# Nanobody design against a Chloroflexota MarR-family regulator

The target was a MarR-family transcriptional regulator from Chloroflexota. Its binding site was a mostly helical surface, where alanine, leucine and methionine side chains lay among glutamines and charged residues.

Target sequence: MARPDFFDVRQCVCAALRHADRAITQTYDEILAPSGLHITQFTLLAGLAQAAPISINRLAELMGMDRTTLTRNLGPLRQQGWVRVEEGEDHRVRVVTLTEEGKQVLAQAMPFWQQAQKQMIQQLGLEHVEALLAELSTAVESRH

The binder was a 112-residue nanobody (VHH) that started as: EVQLVESGGGLVQAGGSLRLSCVASGITISGRLMAWYRQPPGNERDWVATIFDGVTVYADSVKGRFTVSRDNAKNTLYLQMNSLEPEDTATYYCWDFKHNIWGQGTLVTVSS

Co-folded model of the target and the binder:
């Protein structure tokens, strides 16, 4: 196989990741549509199901987001009544929890998310999906 | 170590009832997101019902016939199955979201 030409603009790693992110996000959002969630909302609610109650700072670390991006993404979830953000015992700390409605929407979305995961496996093959996830994890870890 | 063990499967006539149990060890099931899935013979695993704290959600195919519940004192998740149909024939699995742990399954066969 020919090696990529790193001076060829079509071999930009960042652009390739952004294109893949947009395409995969669109696919997941379409499959999740009957649940009323976008994939980014599903991922936040799932993270909260794993870790709530949790501070905003800790949730941002868990989700790989900066605090400002996380706060913007939480806004619609708060507006829908799916999460609460309240002061902790330390008034400078904001704590995020799932509401009963948030638990219900996540529970309803779970089978659609599993359908999306299965579709990725069917389209790419299990071995390729596993390799992709490993390479993406490596890319994230290399930022030090 | 986290384990989930299903039991209560068997052969039942159409219209009958069964109660499945999923006993957990290594975790406390109170408040957790857990689910029942089923795999009909020769088919893929299908979602049946989810419980998350006091919230329950059911697949359309089982609404009104199946009830998921849990007994925190016994650390056990239940699936009460009423008005069983031959299409309910499957191996039933319980699943824990947090650890992504499945039980080994219990077979339910519904005869006409």
């Amino acid at each position: 196989m020919a090696r990529p030409d790193f001076f060829d603009v079509r071999q930009c790693v960042c652009a390739a990741l952004r294109h893949a992110d947009r395409a995969i996000t669109q696919t997941y959002d379409e499959i999740l549509a009957p649940s009323g969630l976008h994939i980014t909302q599903f991922t936040l609610l799932a993270g909260l199901a794993q870790a709530a109650p949790i501070s905003i700072n800790r949730l941002a670390e868990l989700m790989g987001m900066d605090r400002t991006t996380l706060t913007r993404n939480l806004g619609p979830l708060r507006q829908q009544g799916w999460v609460r953000v309240e002061e902790g015992e330390d008034h400078r700390v904001r704590v995020v929890t799932l509401t009963e409605e948030g638990k219900q929407v996540l529970a309803q979305a779970m089978p659609f998310w599993q359908q999306a995961q299965k579709q990725m496996i069917q389209q790419l093959g299990l071995e390729h999906v596993e390799a992709l996830l490993a390479e993406l994890s490596t890319a994230v870890e290399s930022r030090h | 170590e986290v384990q989930l063990v299903e039991s209560g499967g068997g052969l039942v006539q159409a219209g009958g009832s069964l109660r499945l149990s999923c006993v957990a060890s290594g975790i406390t099931i109170s408040g957790r997101l857990m689910a029942w899935y089923r795999q009909p013979p020769g088919n893929e695993r299908d979602w049946v019902a989810t419980i998350f704290d006091g919230v329950t959600v059911y697949a359309d195919s089982v609404k009104g016939r199946f009830t998921v519940s849990r007994d925190n004192a016994k650390n056990t998740l239940y699936l009460q199955m009423n008005s069983l149909e031959p299409e309910d024939t499957a191996t039933y699995y319980c699943w824990d979201f947090k650890h992504n742990i499945w039980g080994q399954g219990t077979l339910v066969t519904v005869s006409s």

All structures and binding effects described here were predicted by a model, and none was measured experimentally. Residues are numbered sequentially along each chain, not by an antibody scheme. Each step mutated the baseline, meaning the best binder design up to that point, and was compared with it.

## 1. Phenylalanine 97 to glycine

Owing to the mutation of phenylalanine 97 to glycine, the complex was predicted to weaken greatly. In the baseline, this CDR3 ring lay against target Ala46, Ala49, Gln50 and Met110, bridging separate stretches of the target chain. The glycine variant could not be placed reliably on the target. Removing the side chain probably emptied that nonpolar space and loosened the loop, and Phe97 was retained.

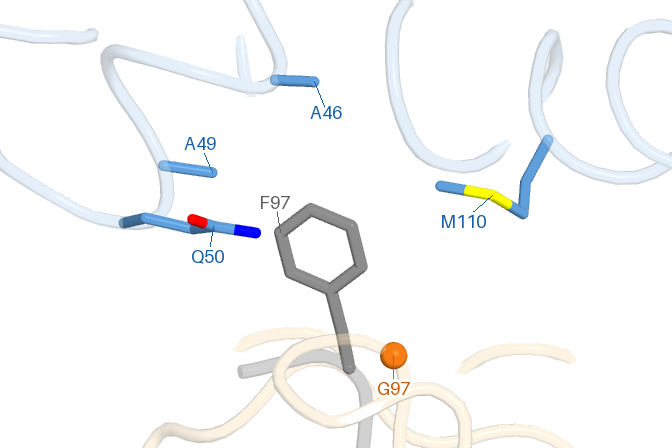
Phenylalanine 97 to glycine, with the old side chain in gray, the new residue in orange and target Ala46, Ala49, Gln50 and Met110 in blue. Here and below, any dashes link polar atoms that lie close in one sampled model; the discussion ignores those that don't recur across predictions.

## 2. Valine 55 to tyrosine

With valine 55 changed to tyrosine, the binder was expected to bind far less tightly. Val55, in CDR2, had rested on target Gln104, whereas the variant had no dependable binding geometry. A large phenolic ring may not have fitted where the compact valine met the helix. The baseline stayed as it was.

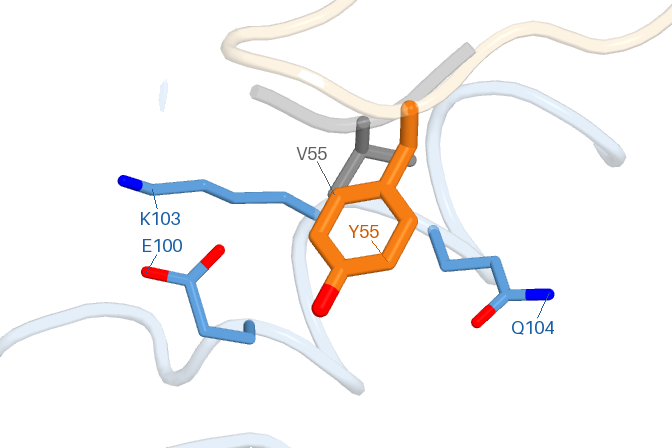
Valine 55 to tyrosine, shown with target Glu100, Lys103 and Gln104.

## 3. Phenylalanine 97 to tyrosine

When phenylalanine 97 to tyrosine was introduced, what the prediction showed was roughly steady binding. Tyrosine kept the packing against target Ala46, Gln50 and Met110, gave up Ala49 and hydrogen-bonded to the backbone of Ala46. Elsewhere, binder Glu44 gained a hydrogen bond to target Gln122. The shared aromatic ring appeared to matter most, since the added polar contacts brought no net gain. The mutation was not kept.

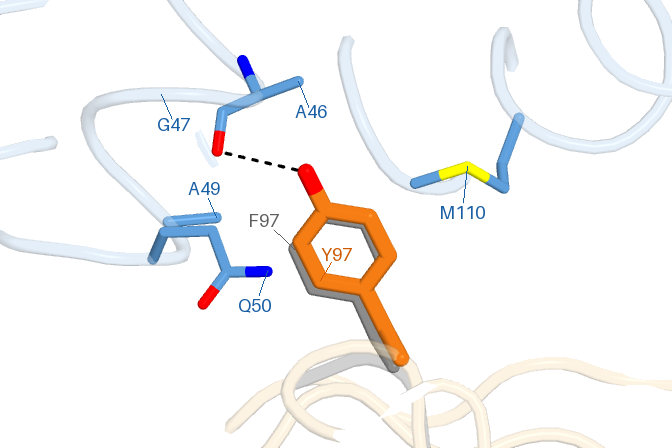
Phenylalanine 97 to tyrosine, shown with target Ala46, Gly47, Ala49, Gln50 and Met110.

## 4. Phenylalanine 52 to proline and glycine 54 to leucine

Due to phenylalanine 52 to proline and glycine 54 to leucine, the modelled interaction was severely undermined. In CDR2, Phe52 had nestled among target Ala49, Leu98 and Lys103, while Gly54 made no lasting contact. The variant's position on the target was uncertain. Losing the ring or distorting the loop could have been responsible, but the mutations' effects could not be separated. Both were discarded.

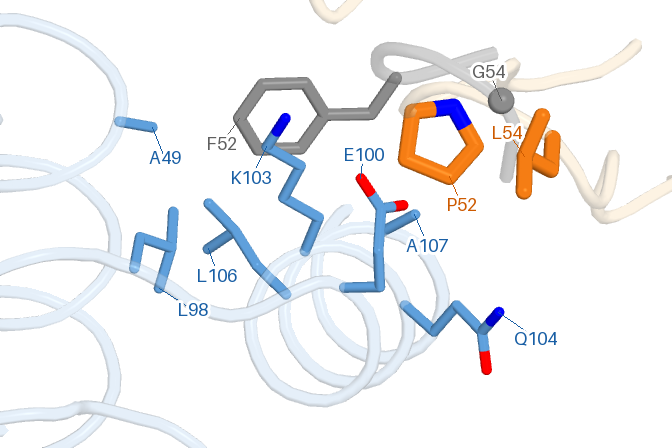
Phenylalanine 52 to proline and glycine 54 to leucine, shown with target Ala49, Leu98, Glu100, Lys103, Gln104, Leu106 and Ala107.

## 5. Phenylalanine 52 to glutamate

The predicted annotation for phenylalanine 52 to glutamate was strongly affinity-reducing. No trustworthy bound arrangement replaced the ring's packing against target Ala49, Leu98 and Lys103. Despite the nearby lysine, this patch seemed to need a broad nonpolar surface, and burying a carboxylate there would carry a high cost in lost hydration. Phe52 remained.

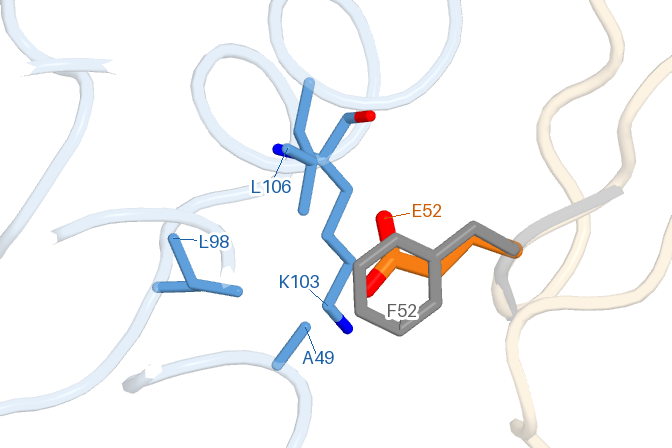
Phenylalanine 52 to glutamate, laid onto the baseline's pose with target Ala49, Leu98, Lys103 and Leu106.

## 6. Tryptophan 95 to serine

Once tryptophan 95 to serine was introduced, the nanobody became a much weaker binder in the prediction. Trp95, in CDR3, had covered target Met110, and the serine variant settled into no reliable placement. Aromatic rings pair well with methionine's polarizable sulfur, and serine was probably too small and polar to substitute. The mutation was dropped.

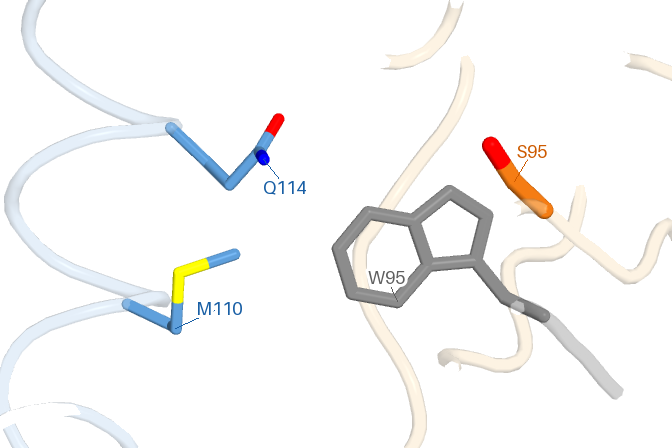
Tryptophan 95 to serine, shown with target Met110 and Gln114.

## 7. Tryptophan 95 to glutamate

Owing to tryptophan 95 to glutamate, the modelled complex weakened. Glutamate traded the packing against target Met110 for a hydrogen bond to target Gln114, while binder Tyr37 lost its own hydrogen bond and packing with that glutamine. Binder Phe97 left target Gln50 and reached Phe42 and Trp113. The new contacts may explain why glutamate cost less than serine, but they apparently could not replace the indole. Trp95 was retained.

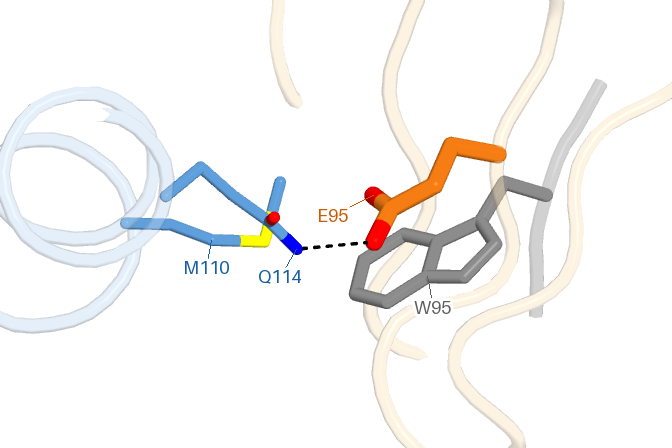
Tryptophan 95 to glutamate, shown with target Met110 and Gln114.

## 8. Glycine 54 to serine

With glycine 54 changed to serine, the binder was expected to bind more tightly. Glycine had no persistent partner, whereas serine formed a hydrogen bond to target Glu100. A hydroxyl is a good donor to a carboxylate, although replacing a flexible glycine with a small side chain could also have helped by steadying CDR2. Ser54 entered the baseline.

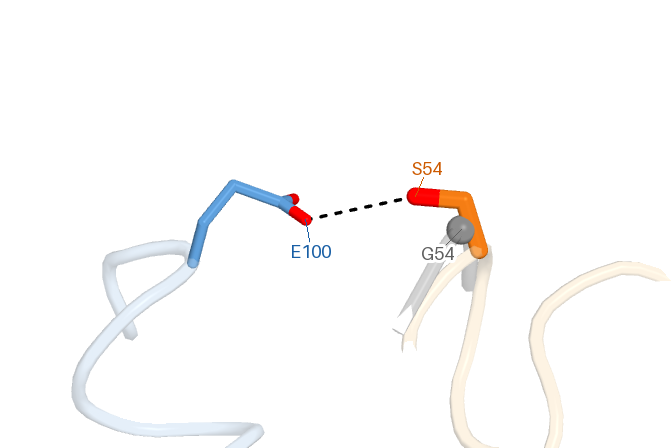
Glycine 54 to serine, shown with target Glu100.

## 9. Phenylalanine 97 to leucine

When phenylalanine 97 to leucine was introduced, the prediction showed looser binding. The ring in this baseline touched target Ala46, Gln50 and Met110, but leucine reached only Met110. Hydrophobicity alone therefore seemed insufficient: phenylalanine and tyrosine could span a gap that leucine and glycine apparently could not. The baseline kept Phe97.

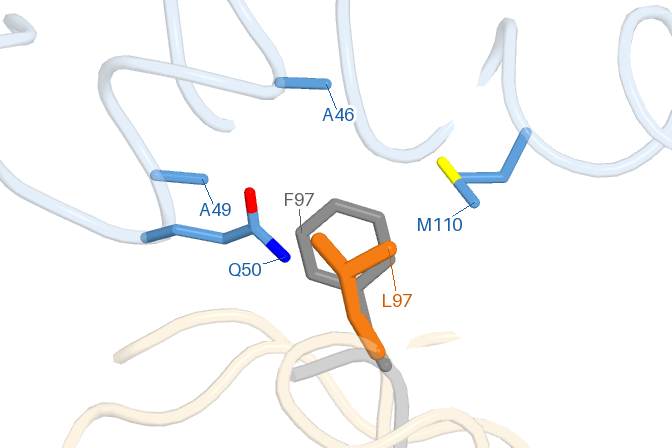
Phenylalanine 97 to leucine, shown with target Ala46, Ala49, Gln50 and Met110.

## 10. Valine 57 to methionine

Due to valine 57 to methionine, the computed interaction was badly undermined. Val57, in CDR2, had sat against target Ala107 and Gln108, and methionine retained only Gln108. A short, branched side chain probably fitted the shallow surface at the alanine better than a long, flexible one, though the contact change was modest for so large an effect. Val57 stayed.

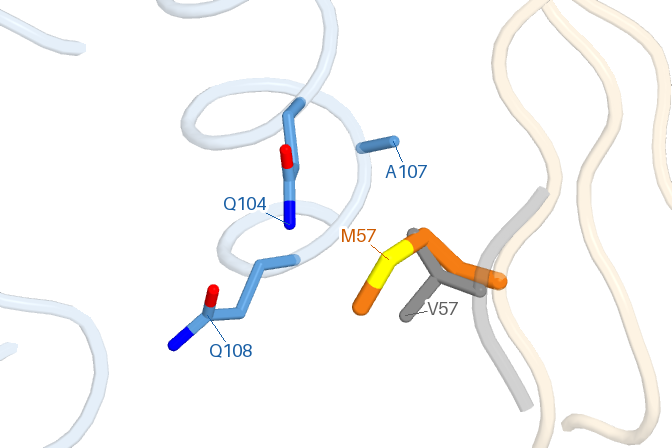
Valine 57 to methionine, shown with target Gln104, Ala107 and Gln108.

## 11. Threonine 50 to leucine and phenylalanine 52 to methionine

Threonine 50 to leucine together with phenylalanine 52 to methionine was predicted to be strongly affinity-reducing. In CDR2, residue 50 moved from target Ala107 to Met110 and Pro111, while residue 52 kept target Ala49 and Lys103 but lost Leu98. Binder Ser54 also lost its hydrogen bond to target Glu100, and binder Trp95 came away from Met110. These scattered losses suggested a shifted interface, for which neither mutation could be blamed alone. Neither was carried forward.

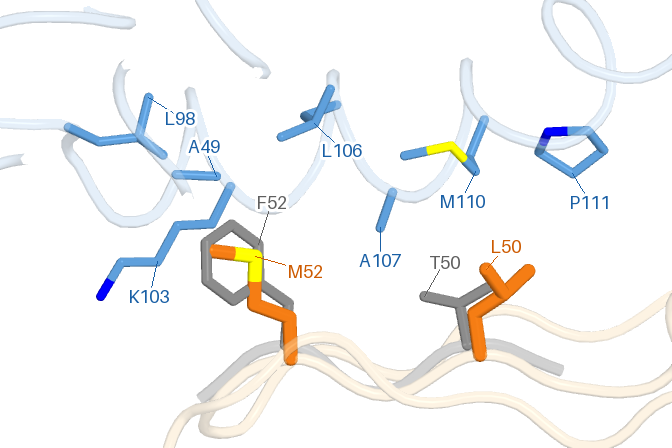
Threonine 50 to leucine and phenylalanine 52 to methionine, shown with target Ala49, Leu98, Lys103, Leu106, Ala107, Met110 and Pro111.

## 12. Phenylalanine 52 to tyrosine and serine 54 to alanine

Once phenylalanine 52 to tyrosine and serine 54 to alanine were introduced, the nanobody was predicted to be neither a clearly tighter nor a clearly weaker binder. Tyr52 preserved the ring contacts with target Ala49, Leu98 and Lys103. Ala54 lacked serine's hydrogen bond and only grazed target Glu100. Either ring seemed acceptable and the bond perhaps dispensable, although opposing effects might have cancelled. The baseline was unchanged.

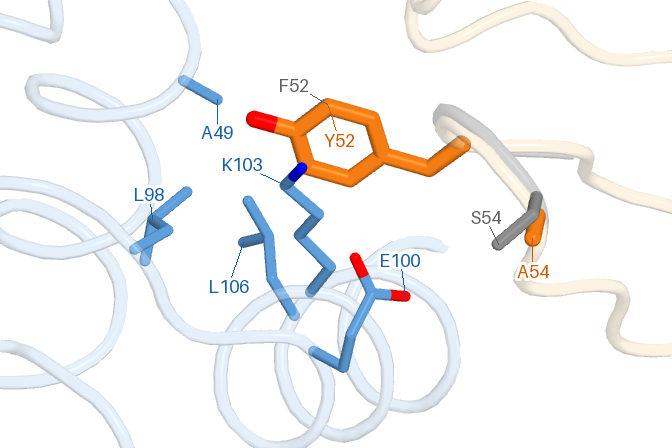
Phenylalanine 52 to tyrosine and serine 54 to alanine, shown with target Ala49, Leu98, Glu100, Lys103 and Leu106.

## 13. Leucine 33 to isoleucine and lysine 98 to arginine

Owing to leucine 33 to isoleucine and lysine 98 to arginine, the complex was predicted to strengthen. In this baseline, Leu33 of CDR1 contacted only target Leu106, and isoleucine added Met110. In CDR3, Lys98 had merely brushed target Gln50, whereas arginine lay against it and formed a hydrogen bond.

Elsewhere, binder Phe52 gained target Leu106, and binder Trp95 gained target Trp113 and Gln114. Hydrogen bonds from binder Tyr37 to target Gln114 and from the binder Arg45 backbone to target Lys118 disappeared, as did the contact of binder Phe97 with Gln50. Isoleucine's different branching and arginine's broad guanidinium group may have improved the fit, but their separate contributions were unknown. Both joined the baseline.

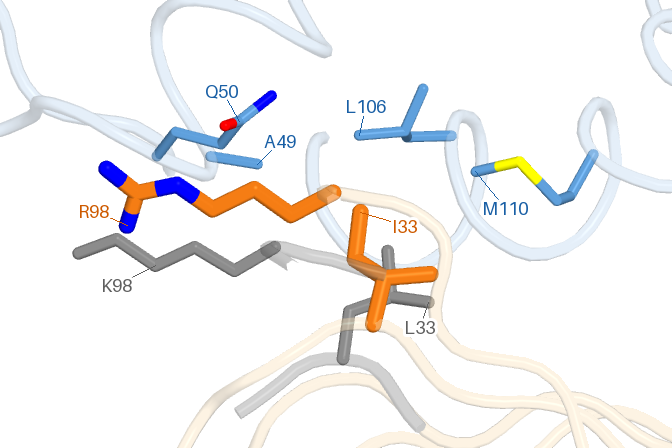
Leucine 33 to isoleucine and lysine 98 to arginine, shown with target Ala49, Gln50, Leu106 and Met110.

## 14. Histidine 99 to glutamate

With histidine 99 changed to glutamate, the binder was expected to bind more tightly. Neither residue at this CDR3 position touched the target consistently, and binder Arg98 lost its hydrogen bond to target Gln50. The contacts did not explain the gain. Glu99 was carried forward.

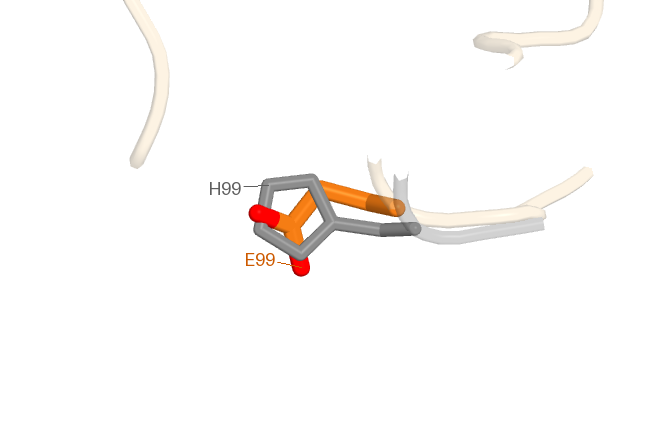
Histidine 99 to glutamate, with no target residue close enough to be drawn.

## 15. Valine 55 to isoleucine and phenylalanine 97 to leucine

When valine 55 to isoleucine and phenylalanine 97 to leucine were introduced, the prediction showed much looser binding. Ile55 touched target Lys103 and Gln104 just as valine had. Leu97 kept target Met110 and Trp113 but lost Ala46, echoing its shorter reach in step 9. The larger penalty here hinted that extra bulk at position 55 also hurt, although the baselines differed. Both mutations were dropped.

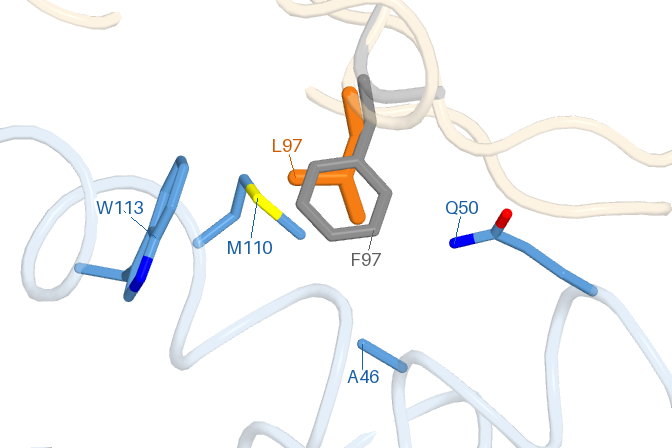
Phenylalanine 97 to leucine, shown with target Ala46, Gln50, Met110 and Trp113.

## 16. Serine 54 to asparagine

After serine 54 to asparagine, the modelled interaction was essentially undisturbed. Serine by now made only glancing contact with target Glu100, and asparagine had no stable partner. Binder Thr50 gained a contact with target Met110. As with alanine, this suggested that a modest side chain in place of glycine mattered more than a particular hydrogen bond. Ser54 was retained.

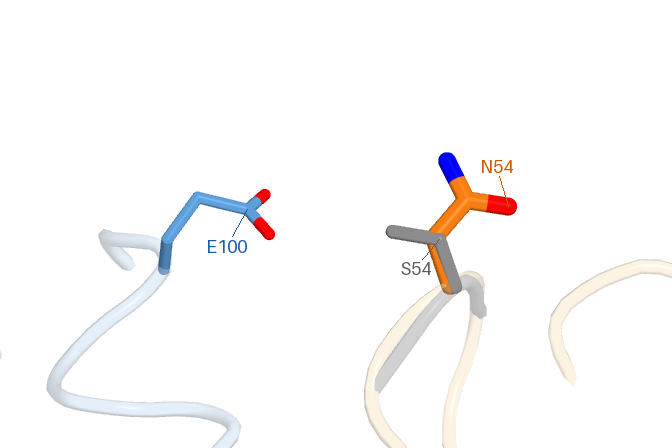
Serine 54 to asparagine, shown with target Glu100.

## The resulting design

The best design came from step 14 and carried glycine 54 to serine, leucine 33 to isoleucine, lysine 98 to arginine and histidine 99 to glutamate. It was predicted to bind far better than the starting nanobody, and its interface was modelled with confidence.

Final sequence: EVQLVESGGGLVQAGGSLRLSCVASGITISGRIMAWYRQPPGNERDWVATIFDSVTVYADSVKGRFTVSRDNAKNTLYLQMNSLEPEDTATYYCWDFRENIWGQGTLVTVSS

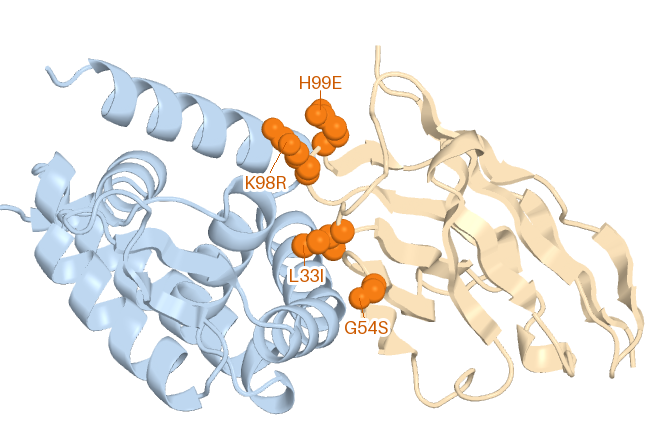
The whole final complex, with the target in pale blue, the binder in pale orange and side chains that differ from the start as orange spheres.

## What this target wants from a binder

The predictions favored aromatic side chains at binder positions 52, 95 and 97. Phe52 lay against target Ala49, Leu98, Lys103 and Leu106, while Trp95 and Phe97 gathered around target Met110 and Trp113, with Phe97 extending to Ala46. Tyrosine appeared tolerable at 52 and 97. Compact residues, binder Thr50, Val55 and Val57, suited the target helix from Lys103 to Gln108.

Around this core, the predictions favored a small residue such as serine at 54, Ile33 together with Arg98, and, for unexplained reasons, Glu99. Salt bridges from binder Glu44 to target Lys118 and from binder Asp53 to target Lys103 were present at both start and finish, but were never tested by mutation.

The predictions argued against replacing the aromatic anchors with small, charged or aliphatic residues, enlarging the valines at 55 and 57, or giving up core packing for a new hydrogen bond.